The binder, an antibody Fv, covers a mostly helical surface and a neighbouring loop on a ferritin-like domain-containing protein from Bacillota. All structures and binding outcomes here are computed, and none is measured.

Target: MYPYGYPEENYRQQHQLVADLAKAVNGEYSAVQCYEQLARMAPNQSIREQINEIRNDEMRHYREFVRFYTSLTGRRPNVQINEGCPQTYREGLDFAFRDEQETVDFYLDIAERATTQEMRKAFKRASADEQSHAVWFLYFMTAHR

Starting binder: VH: DVQLQESGPSLVKPSQTLSLTCSVTGDPRTFEMLSWIRKFPGNRLEYMGYVFGKNSTLYNPSLKSRISITRDTSKNQYYLDLNSVTTEDTATYYCANDEGEYWGQGTLVTVSA VL: DIVLTQSPATLSVTPGNSVSLSCRASQSVYDDLHWYQQKSHESPRLLIKFADTLESGIPSRFSGSGSGTDFTLSINSVETEDFGMYFCQQDYKFPFTFGGGTKLEIK

Computed backbone of the complex, before any changes:
Amino acid sequence: MYPYGYPEENYRQQHQLVADLAKAVNGEYSAVQCYEQLARMAPNQSIREQINEIRNDEMRHYREFVRFYTSLTGRRPNVQINEGCPQTYREGLDFAFRDEQETVDFYLDIAERATTQEMRKAFKRASADEQSHAVWFLYFMTAHR
Amino acid sequence: DVQLQESGPSLVKPSQTLSLTCSVTGDPRTFEMLSWIRKFPGNRLEYMGYVFGKNSTLYNPSLKSRISITRDTSKNQYYLDLNSVTTEDTATYYCANDEGEYWGQGTLVTVSA
Amino acid sequence: DIVLTQSPATLSVTPGNSVSLSCRASQSVYDDLHWYQQKSHESPRLLIKFADTLESGIPSRFSGSGSGTDFTLSINSVETEDFGMYFCQQDYKFPFTFGGGTKLEIK
């Protein structure tokens, strides 16, 4: 039985946190660009403005998560666009809703493993933001029927 | 050792388009967001907008539909176009990176008949 | 838009004394509040990011504190090179905004 706190266990825990941070950064990077396309397809200005506010939250998350990743690793994360942003408004809303819902728990898990209070607070706030975004996208799906 | 440099005209007539270029040297690949900020006479700063990633933009509503920010990754250049300028657009224009670590020197643009 | 109100508008100080500059936001910006210095004929220079994190290369006599709506930039033992304009900036909610500035000048 491996005693708690040995170097191998600490390395494994930090390695997983760094991997999850990289995934979070890439998800936010992709969301900012995907939600721009979604906002352009929005049926009216009120919806477009709200999608752009959501996109601003994603940009803020991206910048915060890059900072945490860089602090832990000493280097900037590599980013790439995730697979396809949907080409229609309806598909874009469904994709955004599902992605935001999945991310709520993911960010709470990161918050529970955060190494600093700053990171814990940031991921808790980001999780709450993602849940709020999911509600907005669900609302838009029903309003645009 | 990233460096940003604004370039473009220093005098523009009302109703014309103000076009500026931000050139980035050093290691531009660490650079996912470029912002344009302007400083009016009287020391008021206004965040104009940004371009992020390939073509994701967001513009200050105060500029209405007059603003366009674009990039050319092959040249490591970013562009600001501001249409239908008035004398109220007279300001010093800056480009800056996403964390505000690097700013260009700024370029004063005067809009005058 | 989130309004950032800086006070005082002008602060006169003798070198060697310490000062505090205030920035108040019209609604919470959490810790997404940054401080810049701008001297005559220069570009803004980032001093403090995320309310309290000192930017690399900035002297340790600068410090930031606060969260939510009330923020303070402190300069311990002001030096002659510190005179100029100071701006707070929020990037919590778009459009991002700057405060009106505090001018730090020699007494």

Numbering is sequential along each chain. Each design edits the template, the best design so far, and is compared with it.

## Design 1

What follows from light D32→T/D91→R/F94→G?

The design greatly underperforms in silico and cannot be placed reliably. Light D91, in CDR-L3, forms a salt bridge with target R63, so arginine there may bring repulsion. Light D32 and F94 also give up side chains that meet target R60 and N56.

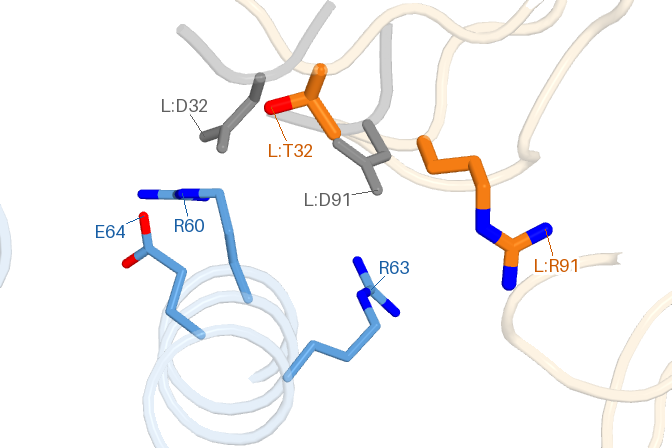
Light D91→R/D32→T near target R60, R63 and E64, with old side chains gray, new ones orange and target residues blue. In every panel, a dashed line is a polar contact in that particular model; the text follows the consensus of the predictions, so the two can differ.

## Design 2

How does heavy F52→I with light D91→G/Y92→V fare?

The predicted effect is strongly negative. Heavy F52, in CDR-H2, lies against target Y29, V32, Q33, M59 and Y62; the smaller isoleucine misses V32 and Q33. The light edits lose the bridge to target R63 and the packing against R60.

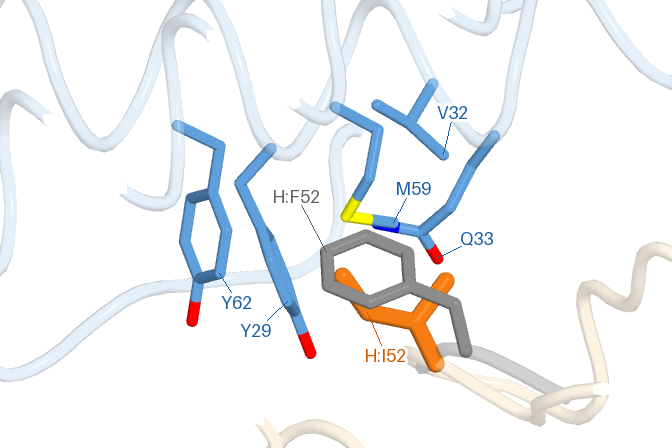
Heavy F52→I with target Y29, V32, Q33, M59 and Y62.

## Design 3

What about heavy Y50→I/G53→Y/T57→Y with light D91→E?

It underperforms badly in silico, with no dependable placement. Heavy T57→Y removes a threonine that hydrogen-bonds to target E36, while G53→Y adds bulk beside target Y29 and Q33. Either could disturb the fit of CDR-H2.

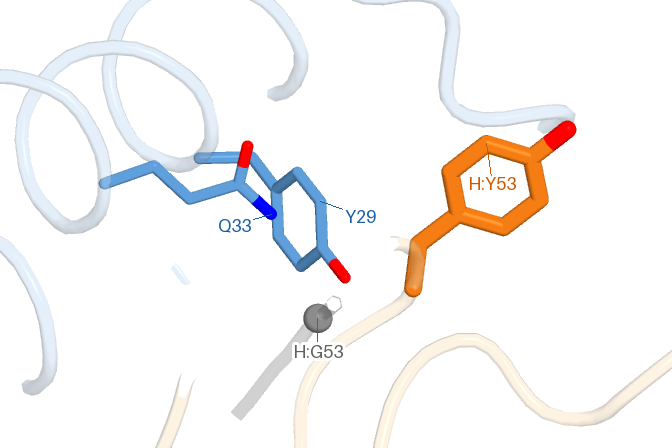
Heavy G53→Y beside target Y29 and Q33.

## Design 4

What comes of heavy S56→Y with light Y30→H/K93→Q/F96→I?

A large negative effect is predicted, and the pose is uncertain. Heavy S56 hydrogen-bonds to target V32, E36 and R55, an arrangement that a bulky ring probably cannot keep. The light edits may contribute too.

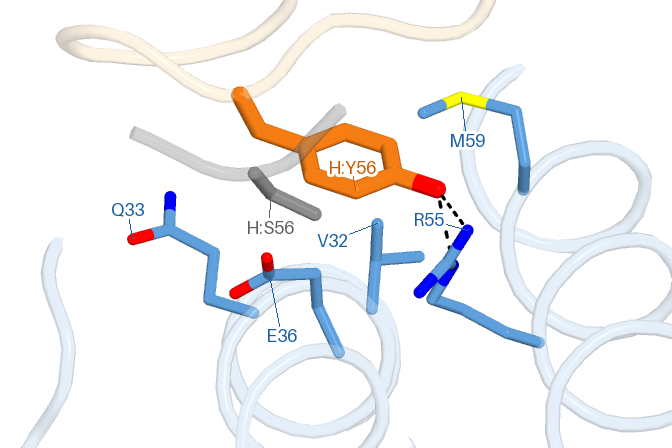
Heavy S56→Y near target V32, Q33, E36 and R55.

## Design 5

How does heavy T30→R/E32→V with light F96→Y compare?

It outperforms the template in silico and replaces it. Heavy V32, in CDR-H1, trades a hydrogen bond to target Y29 for nonpolar contact with Y29 and Y62. The hydroxyl of light Y96 hydrogen-bonds to target R63. These gains may offset placing heavy R30 near the likewise positive target R76.

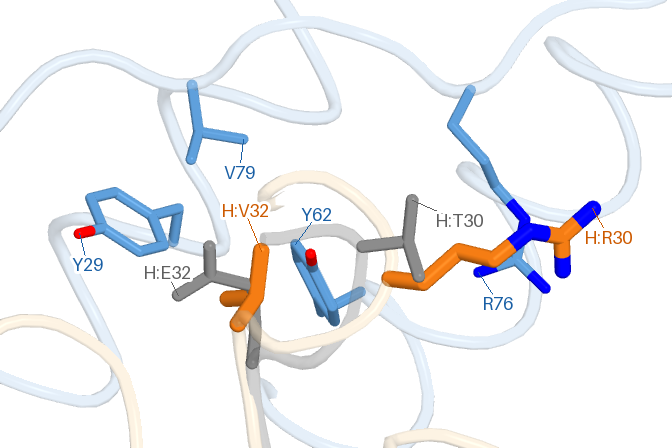
Heavy E32→V/T30→R with target Y29, Y62, R76 and V79.

## Design 6

What happens with heavy R29→V/K54→D and light Y92→F?

The predicted effect is heavily negative, leaving no trustworthy pose. Heavy R29 rests against target loop residues R76 and N78, which valine may be too short to reach. Heavy K54 hydrogen-bonds to target Q33 through its backbone, so that contact alone predicts no penalty for aspartate.

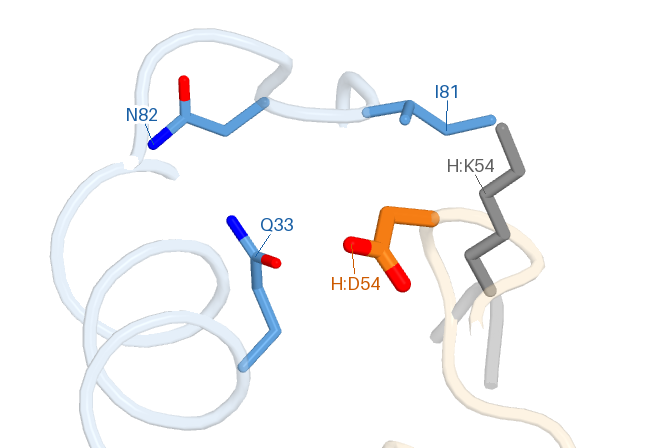
Heavy K54→D near target Q33, I81 and N82.

## Design 7

What does light D31→N/D32→F do?

The predicted effect is positive, and both CDR-L1 edits are carried forward. Light D32 sits close to the similarly charged target E64, whereas phenylalanine lies against R60 and E64. Light N31 makes only glancing contact. Less repulsion and more packing plausibly explain the gain.

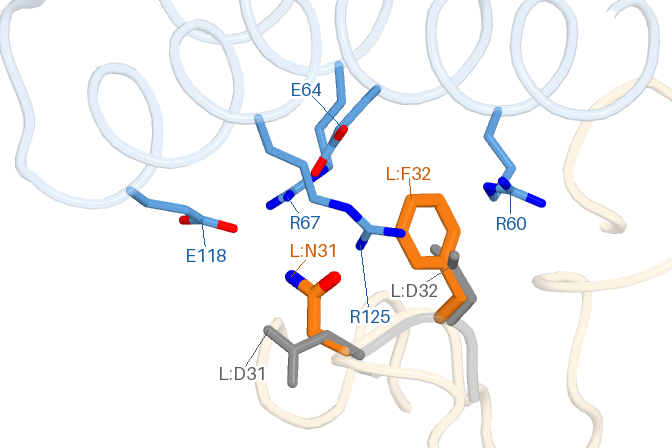
Light D32→F/D31→N near target R60, E64, R67 and E118.

## Design 8

Where does heavy R30→E/M33→D/G53→S/N55→R lead?

It greatly underperforms in silico, and its placement is unresolved. Heavy M33 touches target M59, a nonpolar neighbour likely to suit aspartate poorly, though the other edits may share the blame.

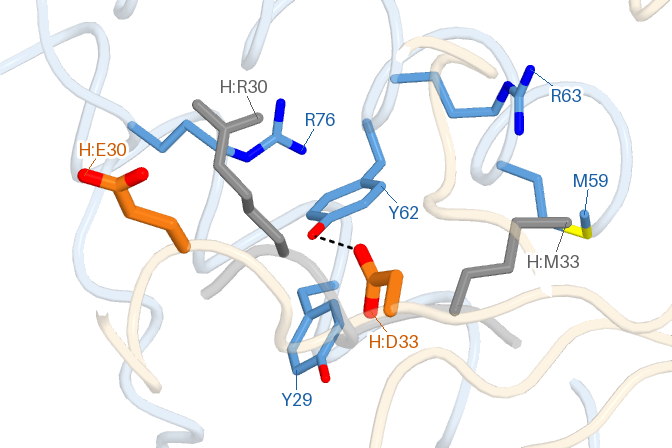
Heavy M33→D/R30→E near target M59, Y62, R63 and R76.

## Design 9

How does heavy L58→M with light Y30→R/T53→D/D91→L perform?

This design outperforms in silico and becomes the template. Light D53, in CDR-L2, gains a salt bridge to target R67. Light R30 gains one to E64, despite the nearby positive R60 and R125. Light L91 keeps contact with target R63, whose charge now pairs with heavy E99. Heavy M58 remains peripheral, and no edit can be credited alone.

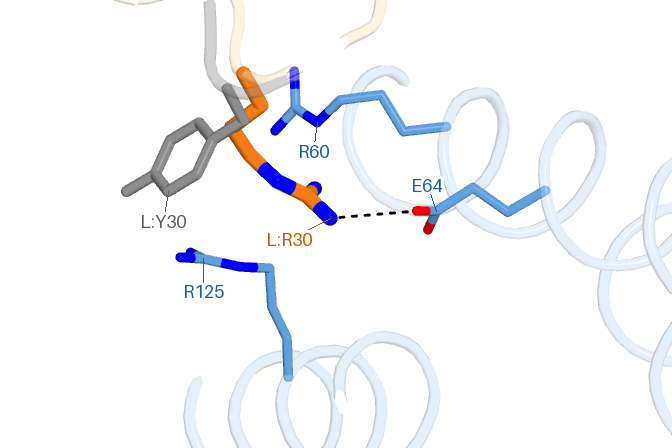
Light Y30→R with target R60, E64 and R125.

## Design 10

What results from heavy Y50→L/K54→D/D98→T with light Y92→T?

The predicted effect is sharply negative, with no reliable pose. The edits remove the acid of heavy D98, which pairs with target R76, and the rings of heavy Y50 and light Y92, which meet target M59 and R60. Their separate costs are unknown.

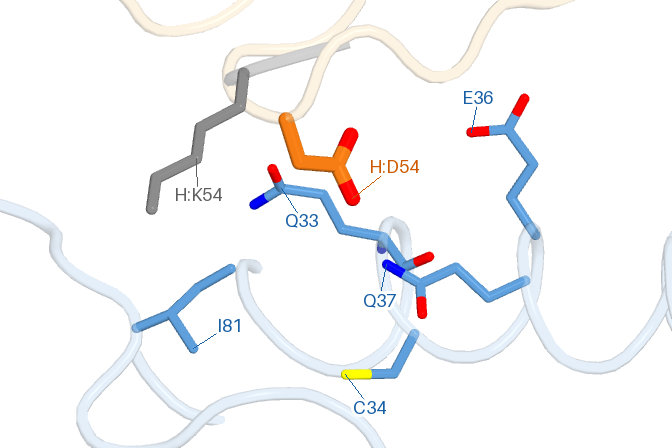
Heavy K54→D, laid onto the earlier design's pose, near target Q33, E36 and Q37.

## Design 11

How does heavy Y50→E with light R30→G turn out?

It performs about level in silico, so the template stays. Heavy E50 exchanges contact with target M59 for a salt bridge to R55. Light G30 loses the bridge to target E64 but also escapes the like charges of R60 and R125. Gains and losses may cancel.

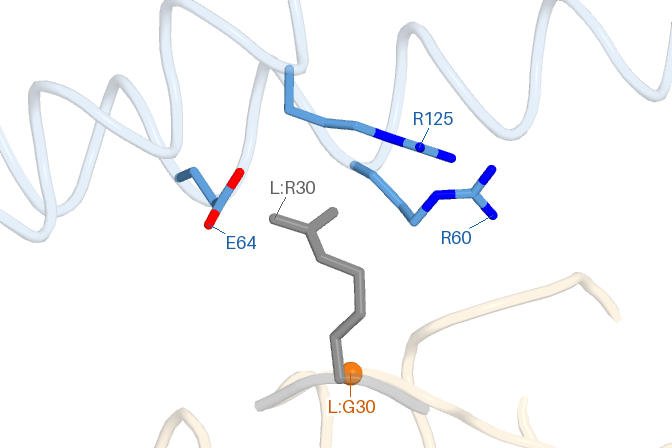
Light R30→G near target R60, E64 and R125.

## Design 12

What is the effect of heavy R29→L/V32→P/G53→Q with light Y96→M?

The design underperforms in silico. Heavy L29 loses hold of the target loop, and heavy P32 keeps target Y29 but drops V79. Heavy Q53 adds a hydrogen bond to the target Y29 backbone, but the bond from heavy K54 to target Q33 disappears. Light M96 makes no lasting contact.

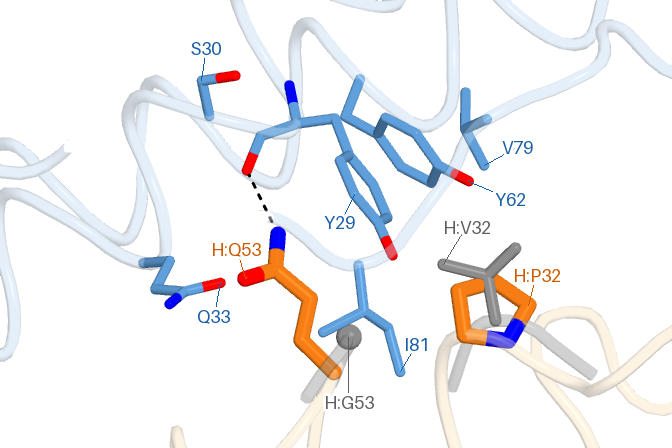
Heavy V32→P/G53→Q with target Y29, Q33 and V79.

## Design 13

How does heavy F52→V/S56→L with light L91→E/Y96→W fare?

The predicted effect is negative and large. Heavy V52 retains only target M59 from the phenylalanine's patch. Heavy L56 covers some vacated surface but cannot make serine's hydrogen bonds to target E36 and R55. A salt bridge from light E91 to target R63 apparently fails to compensate.

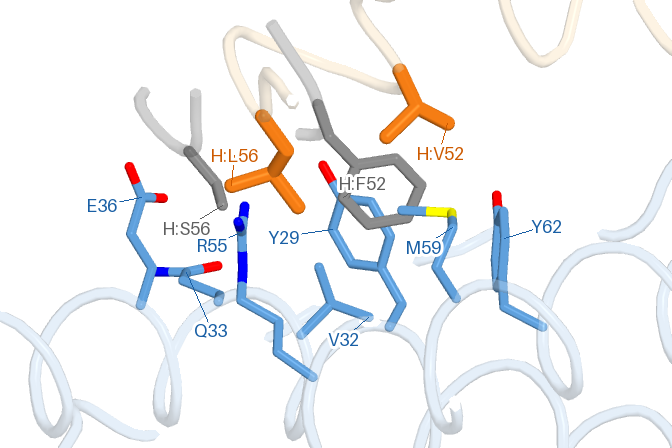
Heavy S56→L/F52→V with target Y29, V32, E36, R55 and M59.

## Design 14

What does heavy R30→Y with light D52→R bring?

The predicted effect is roughly neutral, and neither edit is kept. Heavy Y30 touches target R76 without the charge conflict, while light R52 forfeits a salt bridge to target R67. These changes may balance, or both may matter little.

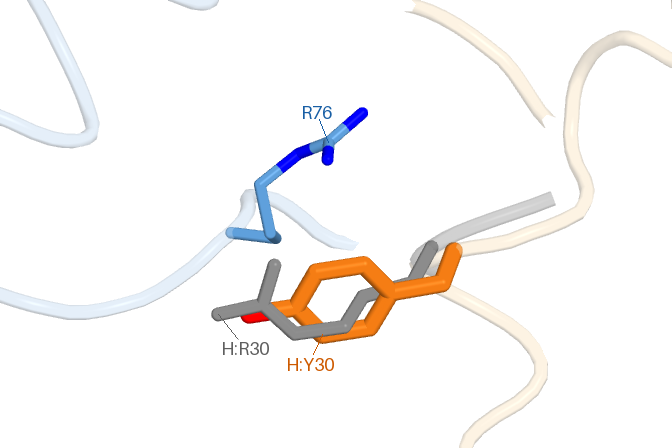
Heavy R30→Y beside target R76.

## Design 15

What about heavy R30→E/F52→I with light F32→A/Y92→Q?

It underperforms in silico. Heavy E30 gains a salt bridge to target R76, but losing aromatic rings probably costs more. Heavy I52 reaches only target Y29 and M59, light A32 no longer meets R60, R63 or E64, and light Q92 merely grazes R60.

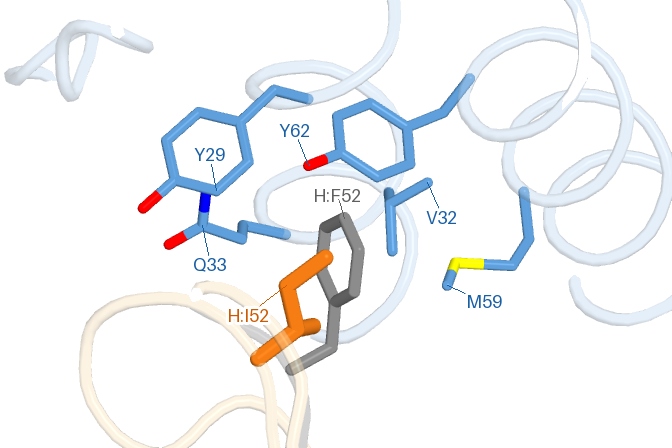
Heavy F52→I with target Y29, V32, Q33, M59 and Y62.

## Design 16

What follows from heavy V32→M/D98→Q?

A negative effect is predicted. Heavy M32 keeps valine's contacts with target Y29 and V79. Heavy Q98, in CDR-H3, meets target Y62 and R63 but loses the salt bridge to R76, which seems the likelier cost.

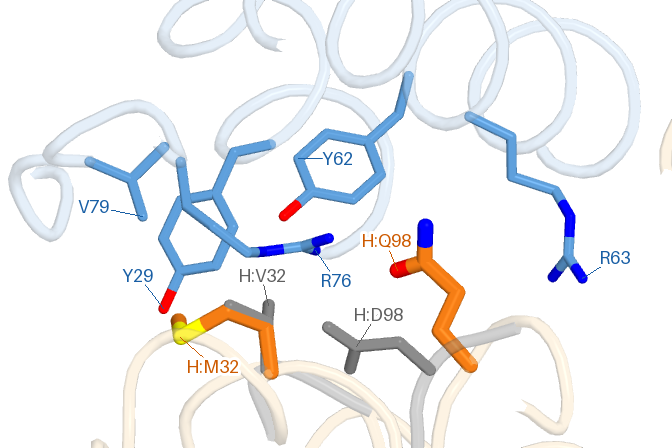
Heavy V32→M/D98→Q with target Y29, Y62, R63, R76 and V79.

## What the target wants

Design 9 is the best overall. It far outperforms the start in silico and has a confidently predicted interface, carrying heavy T30→R/E32→V/L58→M and light Y30→R/D31→N/D32→F/T53→D/D91→L/F96→Y.

Final binder: VH: DVQLQESGPSLVKPSQTLSLTCSVTGDPRRFVMLSWIRKFPGNRLEYMGYVFGKNSTMYNPSLKSRISITRDTSKNQYYLDLNSVTTEDTATYYCANDEGEYWGQGTLVTVSA VL: DIVLTQSPATLSVTPGNSVSLSCRASQSVRNFLHWYQQKSHESPRLLIKFADDLESGIPSRFSGSGSGTDFTLSINSVETEDFGMYFCQQLYKFPYTFGGGTKLEIK

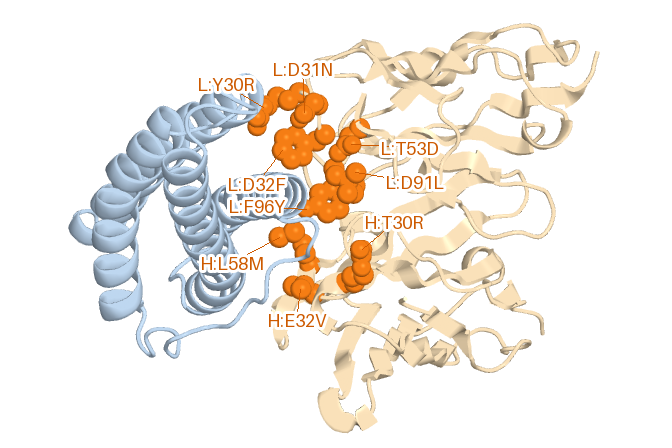
The final complex, with the target pale blue, the binder pale orange and side chains that differ from the start as orange spheres.

Because the edits come in groups, the preferences at single positions are inferences. Around target Y29, V32, M59 and Y62, the predictions favor phenylalanine at heavy 52, with valine at heavy 32 alongside. Target E36 and R55 suit the small hydroxyl side chains of heavy S56 and T57. Along target R60, R63 and E64, the predictions favor the rings of light F32 and Y92 and the nonpolar light L91.

The target's arginines also take acidic partners: heavy D98 and E101 for R76, heavy E99 for R63, and light D52 and D53 for R67. Heavy R29 supplies a long side chain against the target loop, while position 30 on either chain appears more tolerant.

The predictions argue against shrinking heavy F52, enlarging heavy G53 or S56, neutralizing heavy D98, or placing an acid at light 32 beside target E64. A new salt bridge is not expected to repay a broad loss of aromatic packing.